User: How can a nanobody grip a site that mixes greasy side chains, exposed backbone and charged lysines? The target is a HicB-like antitoxin domain-containing protein from Chroococcales.

Target sequence: MPTLPIFFFNMITYIATIHKDKDSDYGVQFYDFPGCISAGESIEEAKMMAKEALIGHINLMVTDGDVIPTPSTLESILKDKDYQDAVAFTTVEISEAILTNENLYVKNM

Starting nanobody: EVKLVESGGGLVQPGGSLRLSCAASGSGSFLFNMGWYRQTPGKQRDLVADINVLGSTRYGDSVKGRFTISRDNTKNTVYLQMNSLKPEDTAVYYCYGLDFIANEYWGQGTQVTVSS

Structure prediction before any mutation:
């Protein structure tokens, strides 16, 4: 077996909850990011919009110097009554490089 | 592959009752959310009711108070008790489900006809 170095991407996975009222579009929320919301007319659109919403939200948090939370488990999310009416879930993978706030670490050195 | 199998449709007089059942089968077939949509010709499918594994339910406005959804997680089956049926409830009723990662599954539909 060759011993070539392999570049590993460290990815962090956050859970989005999908909700729908009777006449609404699909709404998407992130337990770990209060205020990070999006919507879609279909499940497929909701999944796509969830990723875009989280990336944008995290970029603003990093710019503002906010602490990026670690992902909560599905079990812990579903203990919160505000999330118990979810109709489904999707996951969003984020590169750890964006979450580490590289500018902050460099500045503190 | 997940399959949804409906049963219990048919013809009933106004004021009558029917009970629909839908069983999910296949490898990995436990669905987080299960329920029913109905469709009349020329219209989109409308939510009748659904229920998630935690017991959280939704009902369409026109059926609230008359229909009751329930599920048996050990049988991977959802039930719709339809009481006080009206002619406007006449439709094809589709079993519907979402797995934990939001893949959609539909049954083939069962006809419910409410008529004198």

Expert: It has to bury the nonpolar surface while giving the polar groups partners. Every structure and binding outcome here is a model's prediction, not a measurement. Numbering runs sequentially along each chain, without an antibody scheme.

The binder's CDR1 covers target A86 to F89, CDR2 reaches K20, L78 and Q84 to A86, and CDR3 meets I43, K47, L74 and V87 to F89. This design is the current lead.

User: Compared with it, does F32L improve binding?

Expert: No, predicted binding declines sharply. The binder's F32 lies across target A86, V87, A88 and F89. With leucine, no reliable complex emerges, perhaps because it covers less of that stretch than a ring does.

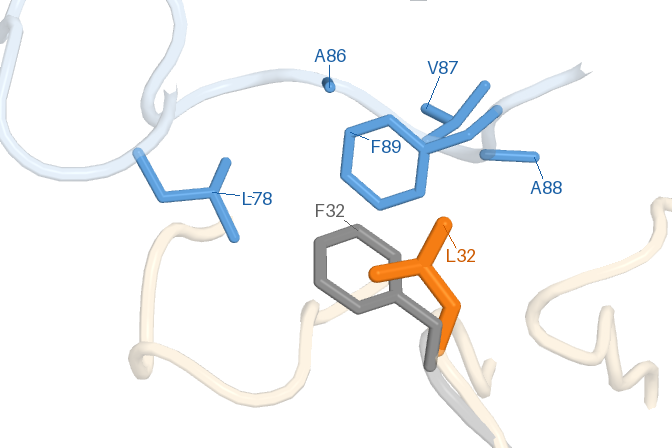
F32L overlaid on the lead's pose near target A86 to F89, with the old side chain gray, the new orange and target residues blue. Throughout, dashed lines are the polar contacts of just the one model drawn; the text counts only contacts that most of the models share.

User: Does F100V make the association less stable?

Expert: Yes, much less stable in the model. F100 in CDR3 rests against target L74 and F89, and its backbone hydrogen-bonds to that of F89. The valine variant has no dependable placement. Lost packing may matter in this setting.

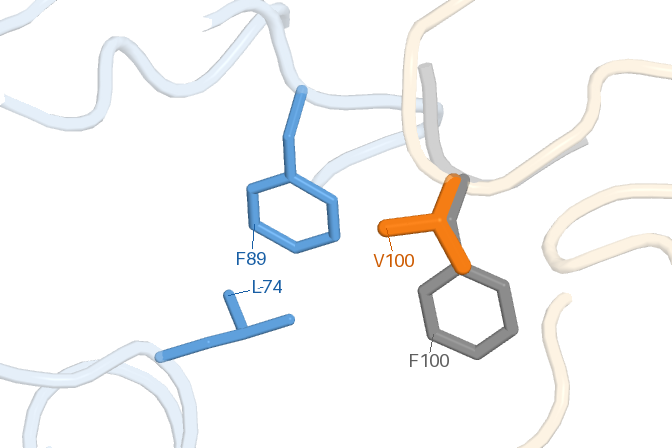
F100V beside target L74 and F89.

User: Does L54E give better affinity than the current lead?

Expert: No, far poorer predicted affinity. L54 in CDR2 touches target L78 and Q84. Glutamate leaves the binding mode uncertain, plausibly because a charge is costly to bury against leucine.

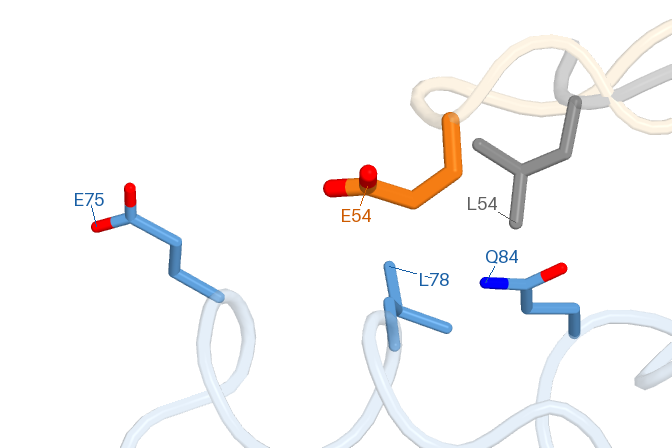
L54E near target E75, L78 and Q84.

User: Would N52D improve, impair or maintain binding?

Expert: It likely impairs it severely. N52 in CDR2 hydrogen-bonds to the backbone of target Q84 and A86, and the variant finds no convincing fit. Aspartate has a similar shape but cannot donate hydrogen bonds to backbone carbonyls.

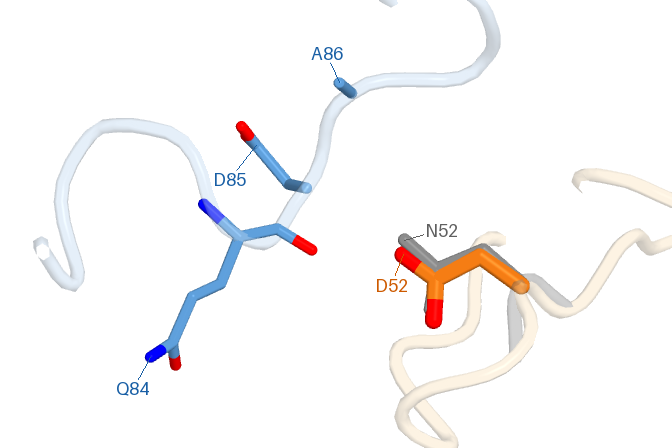
N52D overlaid on the lead's pose by target Q84 to A86.

User: Does R58Y/L98F/I101M bind better than the current lead?

Expert: No, computed binding falls steeply. The binder's R58 hydrogen-bonds to the backbone of target K20, L98 nestles against I43, V87 and A88, and the I101 backbone bonds to K47. The variant cannot be placed reliably, and this step cannot apportion the blame.

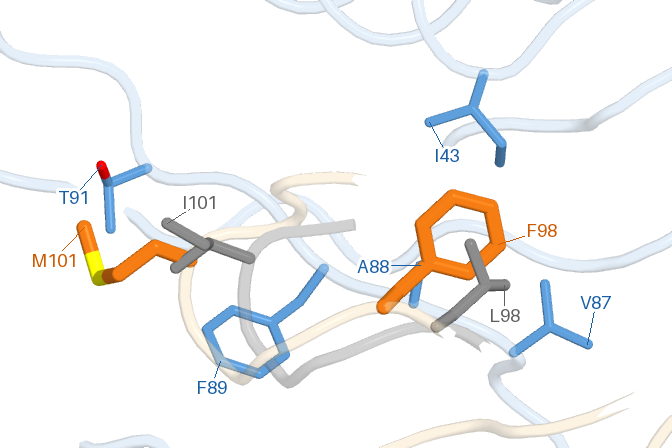
L98F and I101M near target I43, V87, A88 and F89.

User: Does R58Y alone destabilize the association?

Expert: Yes, greatly, by prediction. R58 in CDR2 also lies against target K20, close to its like charge. Tyrosine removes that repulsion yet yields no trustworthy pose, so its rigid ring may fit poorly. This substitution could account for the previous result by itself.

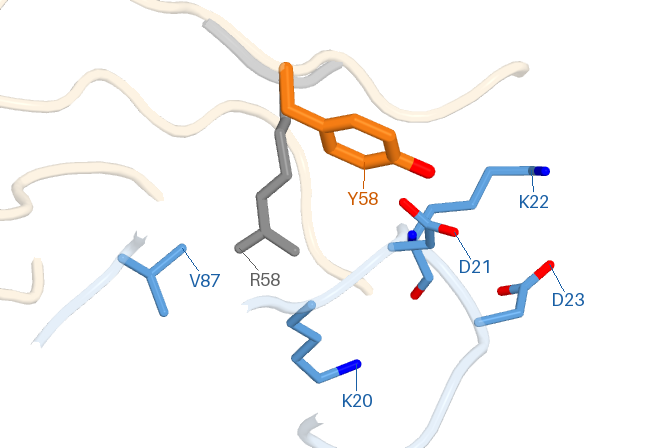
R58Y overlaid on the lead's pose near target K20 to D23.

User: Does N52R raise affinity?

Expert: No, expected affinity is far poorer, with no settled pose. Arginine can donate hydrogen bonds, but is probably too long to reproduce asparagine's links to the backbone of target Q84 and A86.

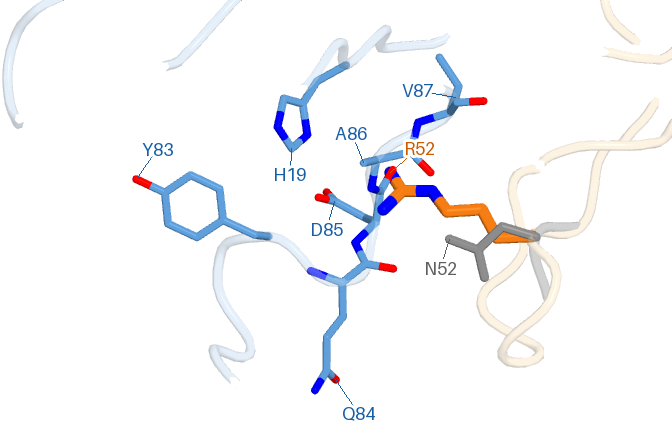
N52R overlaid on the lead's pose by target Y83 to V87.

User: What is the estimate for A102W?

Expert: It likely impairs binding badly. A102 in CDR3 sits against target I43. Tryptophan gives no credible complex, suggesting little room for a large ring.

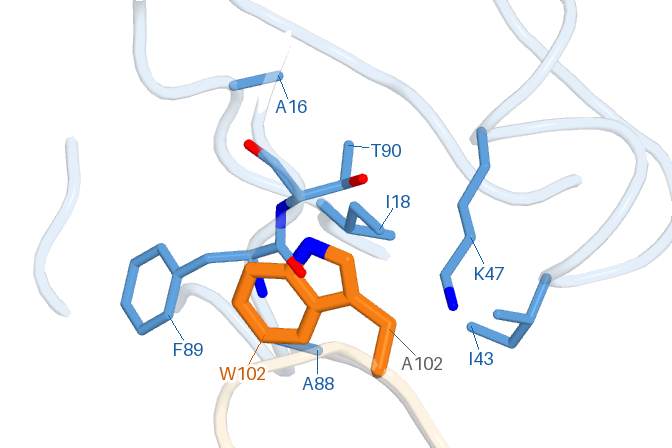
A102W overlaid on the lead's pose near target I18, I43 and K47.

User: Does N33L improve on the current lead?

Expert: Yes, predicted binding improves. Position 33 in CDR1 touches target V87 before and after. Leucine may be a better nonpolar partner for valine in this design, though no new contact appears. N33L is carried forward into the current lead.

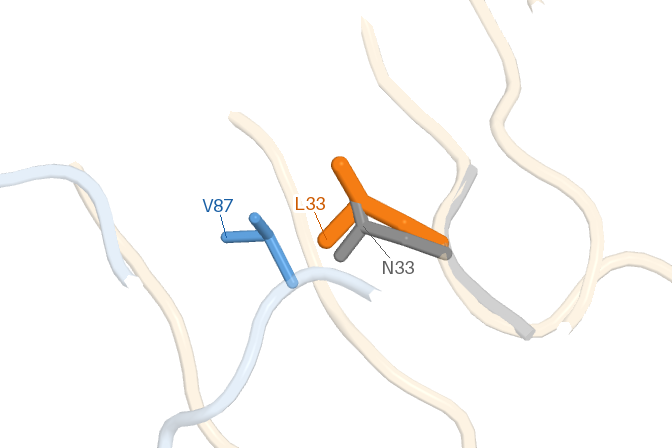
N33L beside target V87.

User: Does F32Y loosen the association?

Expert: Yes, the modelled association is far less stable. F32's contacts with target A86 to F89 give way to an unresolved pose. Tyrosine adds only a hydroxyl, which this particular arrangement may not accommodate.

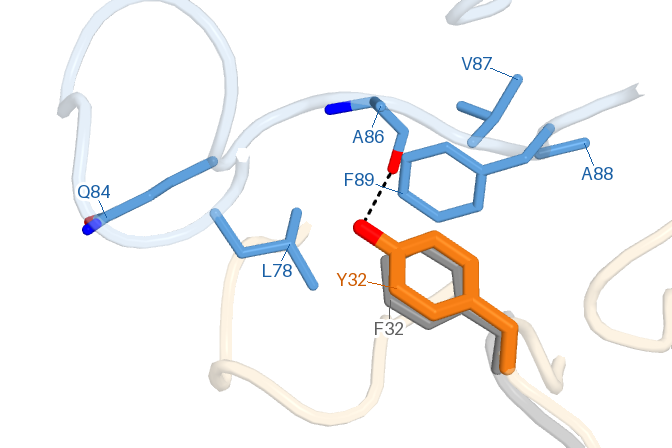
F32Y near target L78, Q84 and A86 to F89.

User: Does F32W/L33F/L54W offer better affinity?

Expert: No, far poorer predicted affinity. These binder positions cover target A86 to F89, V87, and L78 with Q84, respectively. Enlarging them all leaves no reliable pose. Crowding is plausible, but no single substitution is isolated.

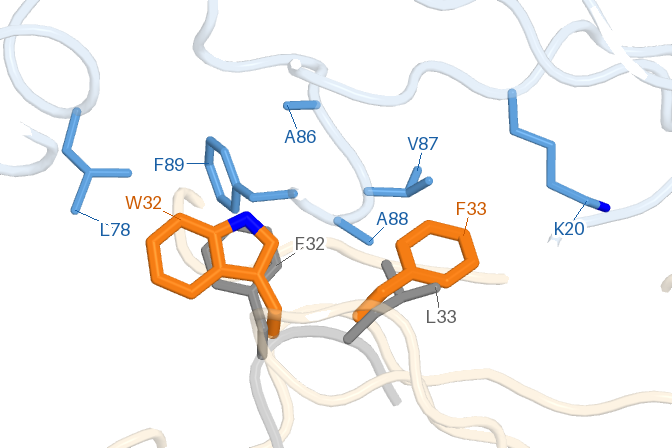
F32W and L33F near target L78 and A86 to F89.

User: Would L54F help, harm or preserve binding?

Expert: It likely harms it greatly. Leucine's fit against target L78 and Q84 is replaced by no clear binding mode. Since glutamate also fares poorly, the position seems to need the right shape as well as nonpolar character.

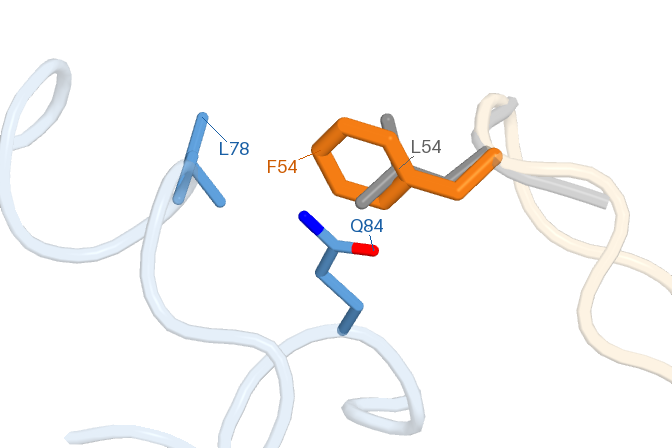
L54F beside target L78 and Q84.

User: Does L33Y/L54F/D99L improve binding over the current lead?

Expert: No, predicted binding drops heavily. The binder's L33 meets target V87, L54 meets L78 and Q84, and D99 in CDR3 only grazes A88. The variant has no dependable pose. L54F is damaging alone, so little can be concluded about the others.

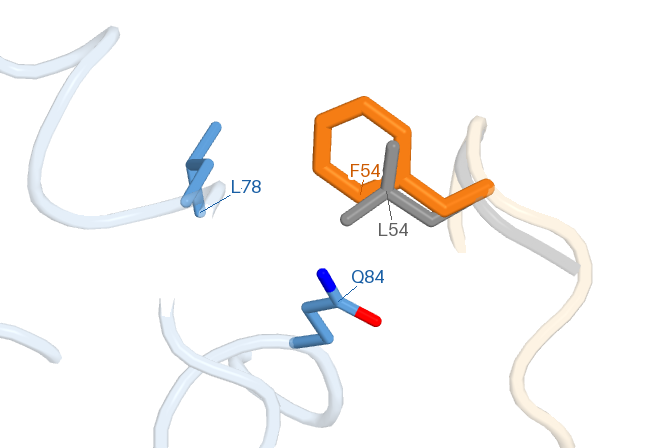
L54F overlaid on the lead's pose by target L78 and Q84.

User: Does F32Y/R58N/F100T make the association less stable?

Expert: No, the computed association becomes more stable, and this becomes the current lead. The binder's Y32 keeps target V87 and F89 but leaves A86 and A88. T100 gives up L74 while keeping its packing and backbone bond with F89.

N58 still touches target K20, without arginine's backbone bond or like charge. K20 now gains a hydrogen bond from the binder's framework Y37 and a salt bridge with its D50. Removing the neighboring positive charge may allow this, but no variant isolates R58N. F32Y alone is strongly unfavorable, so its effect evidently depends on its companions.

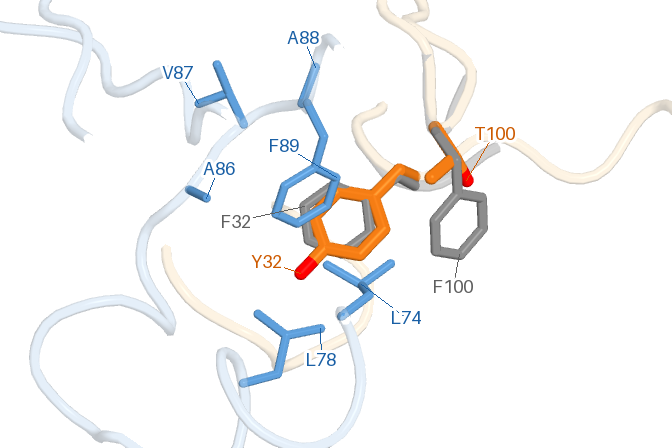
F32Y and F100T near target L74, L78 and A86 to F89.

User: Does I101D give better affinity than that lead?

Expert: No, far poorer modelled affinity. Position 101 in CDR3 keeps its backbone bond to target K47 and gains a hydrogen bond to T90, but the binder's Y37 loses its bond to K20. That loss, or the cost of stripping water from aspartate, may outweigh the gain.

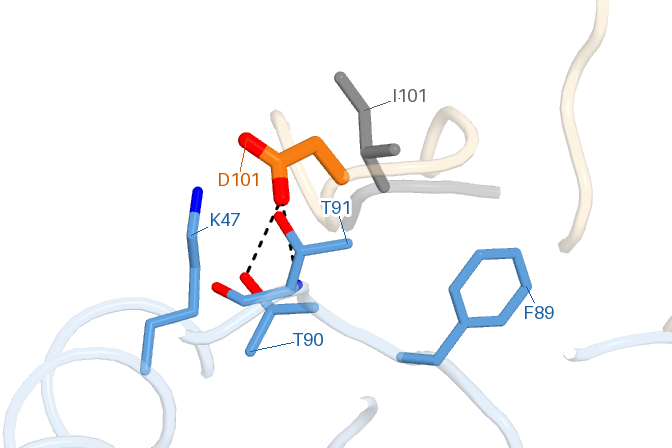
I101D near target K47, F89, T90 and T91.

User: Would L33K improve, impair or maintain binding?

Expert: It likely impairs it severely. L33 rests on target V87, whereas lysine gives no convincing complex. A long, positively charged side chain probably suits that nonpolar contact poorly.

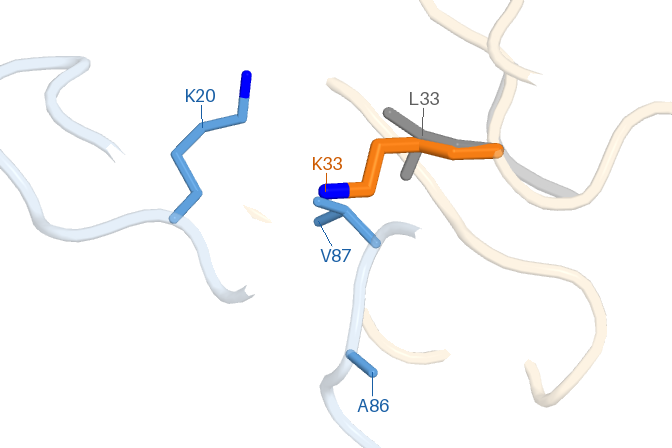
L33K overlaid on the lead's pose near target K20, A86 and V87.

User: Does L33N bind better than the current lead?

Expert: Yes, predicted binding improves, and the substitution is kept. The restored asparagine still touches target V87, while the binder's Y96 gains a hydrogen bond to target Y26 and its A102 backbone gains one to K47. The local contact doesn't explain the reversed preference. Asparagine may let the altered interface settle differently.

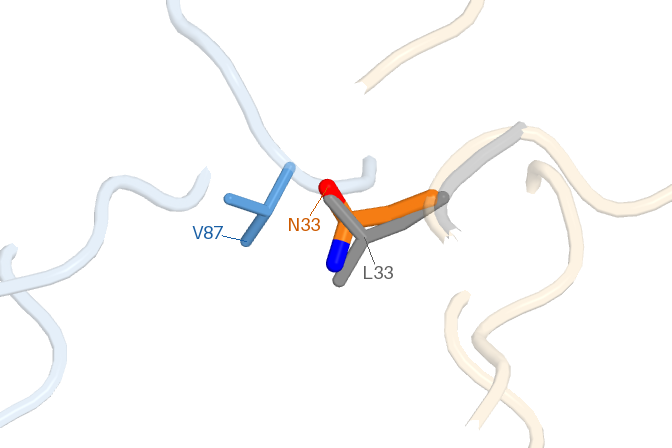
L33N beside target V87.

User: Which design is best overall, and what does this target want?

Expert: The best carries F32Y/R58N/F100T relative to the start, with N33 restored. It is predicted to bind far better than the starting nanobody, through a confidently modelled interface.

Its sequence: EVKLVESGGGLVQPGGSLRLSCAASGSGSFLYNMGWYRQTPGKQRDLVADINVLGSTNYGDSVKGRFTISRDNTKNTVYLQMNSLKPEDTAVYYCYGLDTIANEYWGQGTQVTVSS

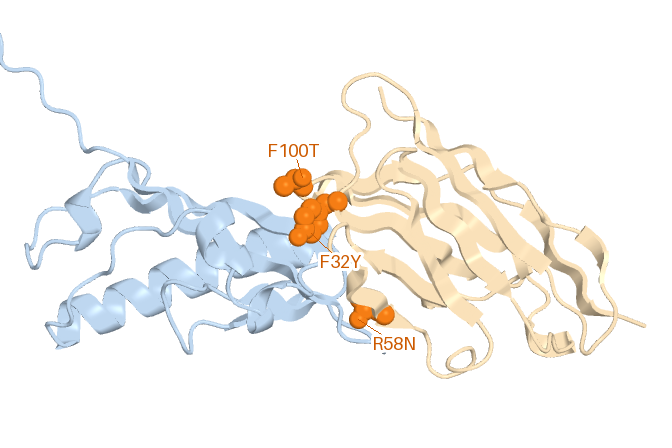
The final complex, with the target pale blue, the binder pale orange and side chains differing from the start as orange spheres.

The predictions favor covering the target's V87 to F89 strand with an aromatic residue at binder position 32, a medium-sized uncharged one at 33, and L98, which also meets I43. Position 100 pairs with the F89 backbone, and threonine serves there alongside Y32 and N58.

Around that strand, they favor N52 for the backbone of target Q84 and A86, leucine at 54 against Q84, and I101 with a small A102, whose backbones bond to K47. Neutral N58 sits against target K20, while the binder's Y37 bonds to K20 and Y26, and its Y96 to Y26.

They disfavor the charges tried at 33, 52, 54 and 101, and bulky rings at 54, 58 and 102. Preferences at 32 and 33 shift with the rest of the design, so substitutions there are best judged in combination.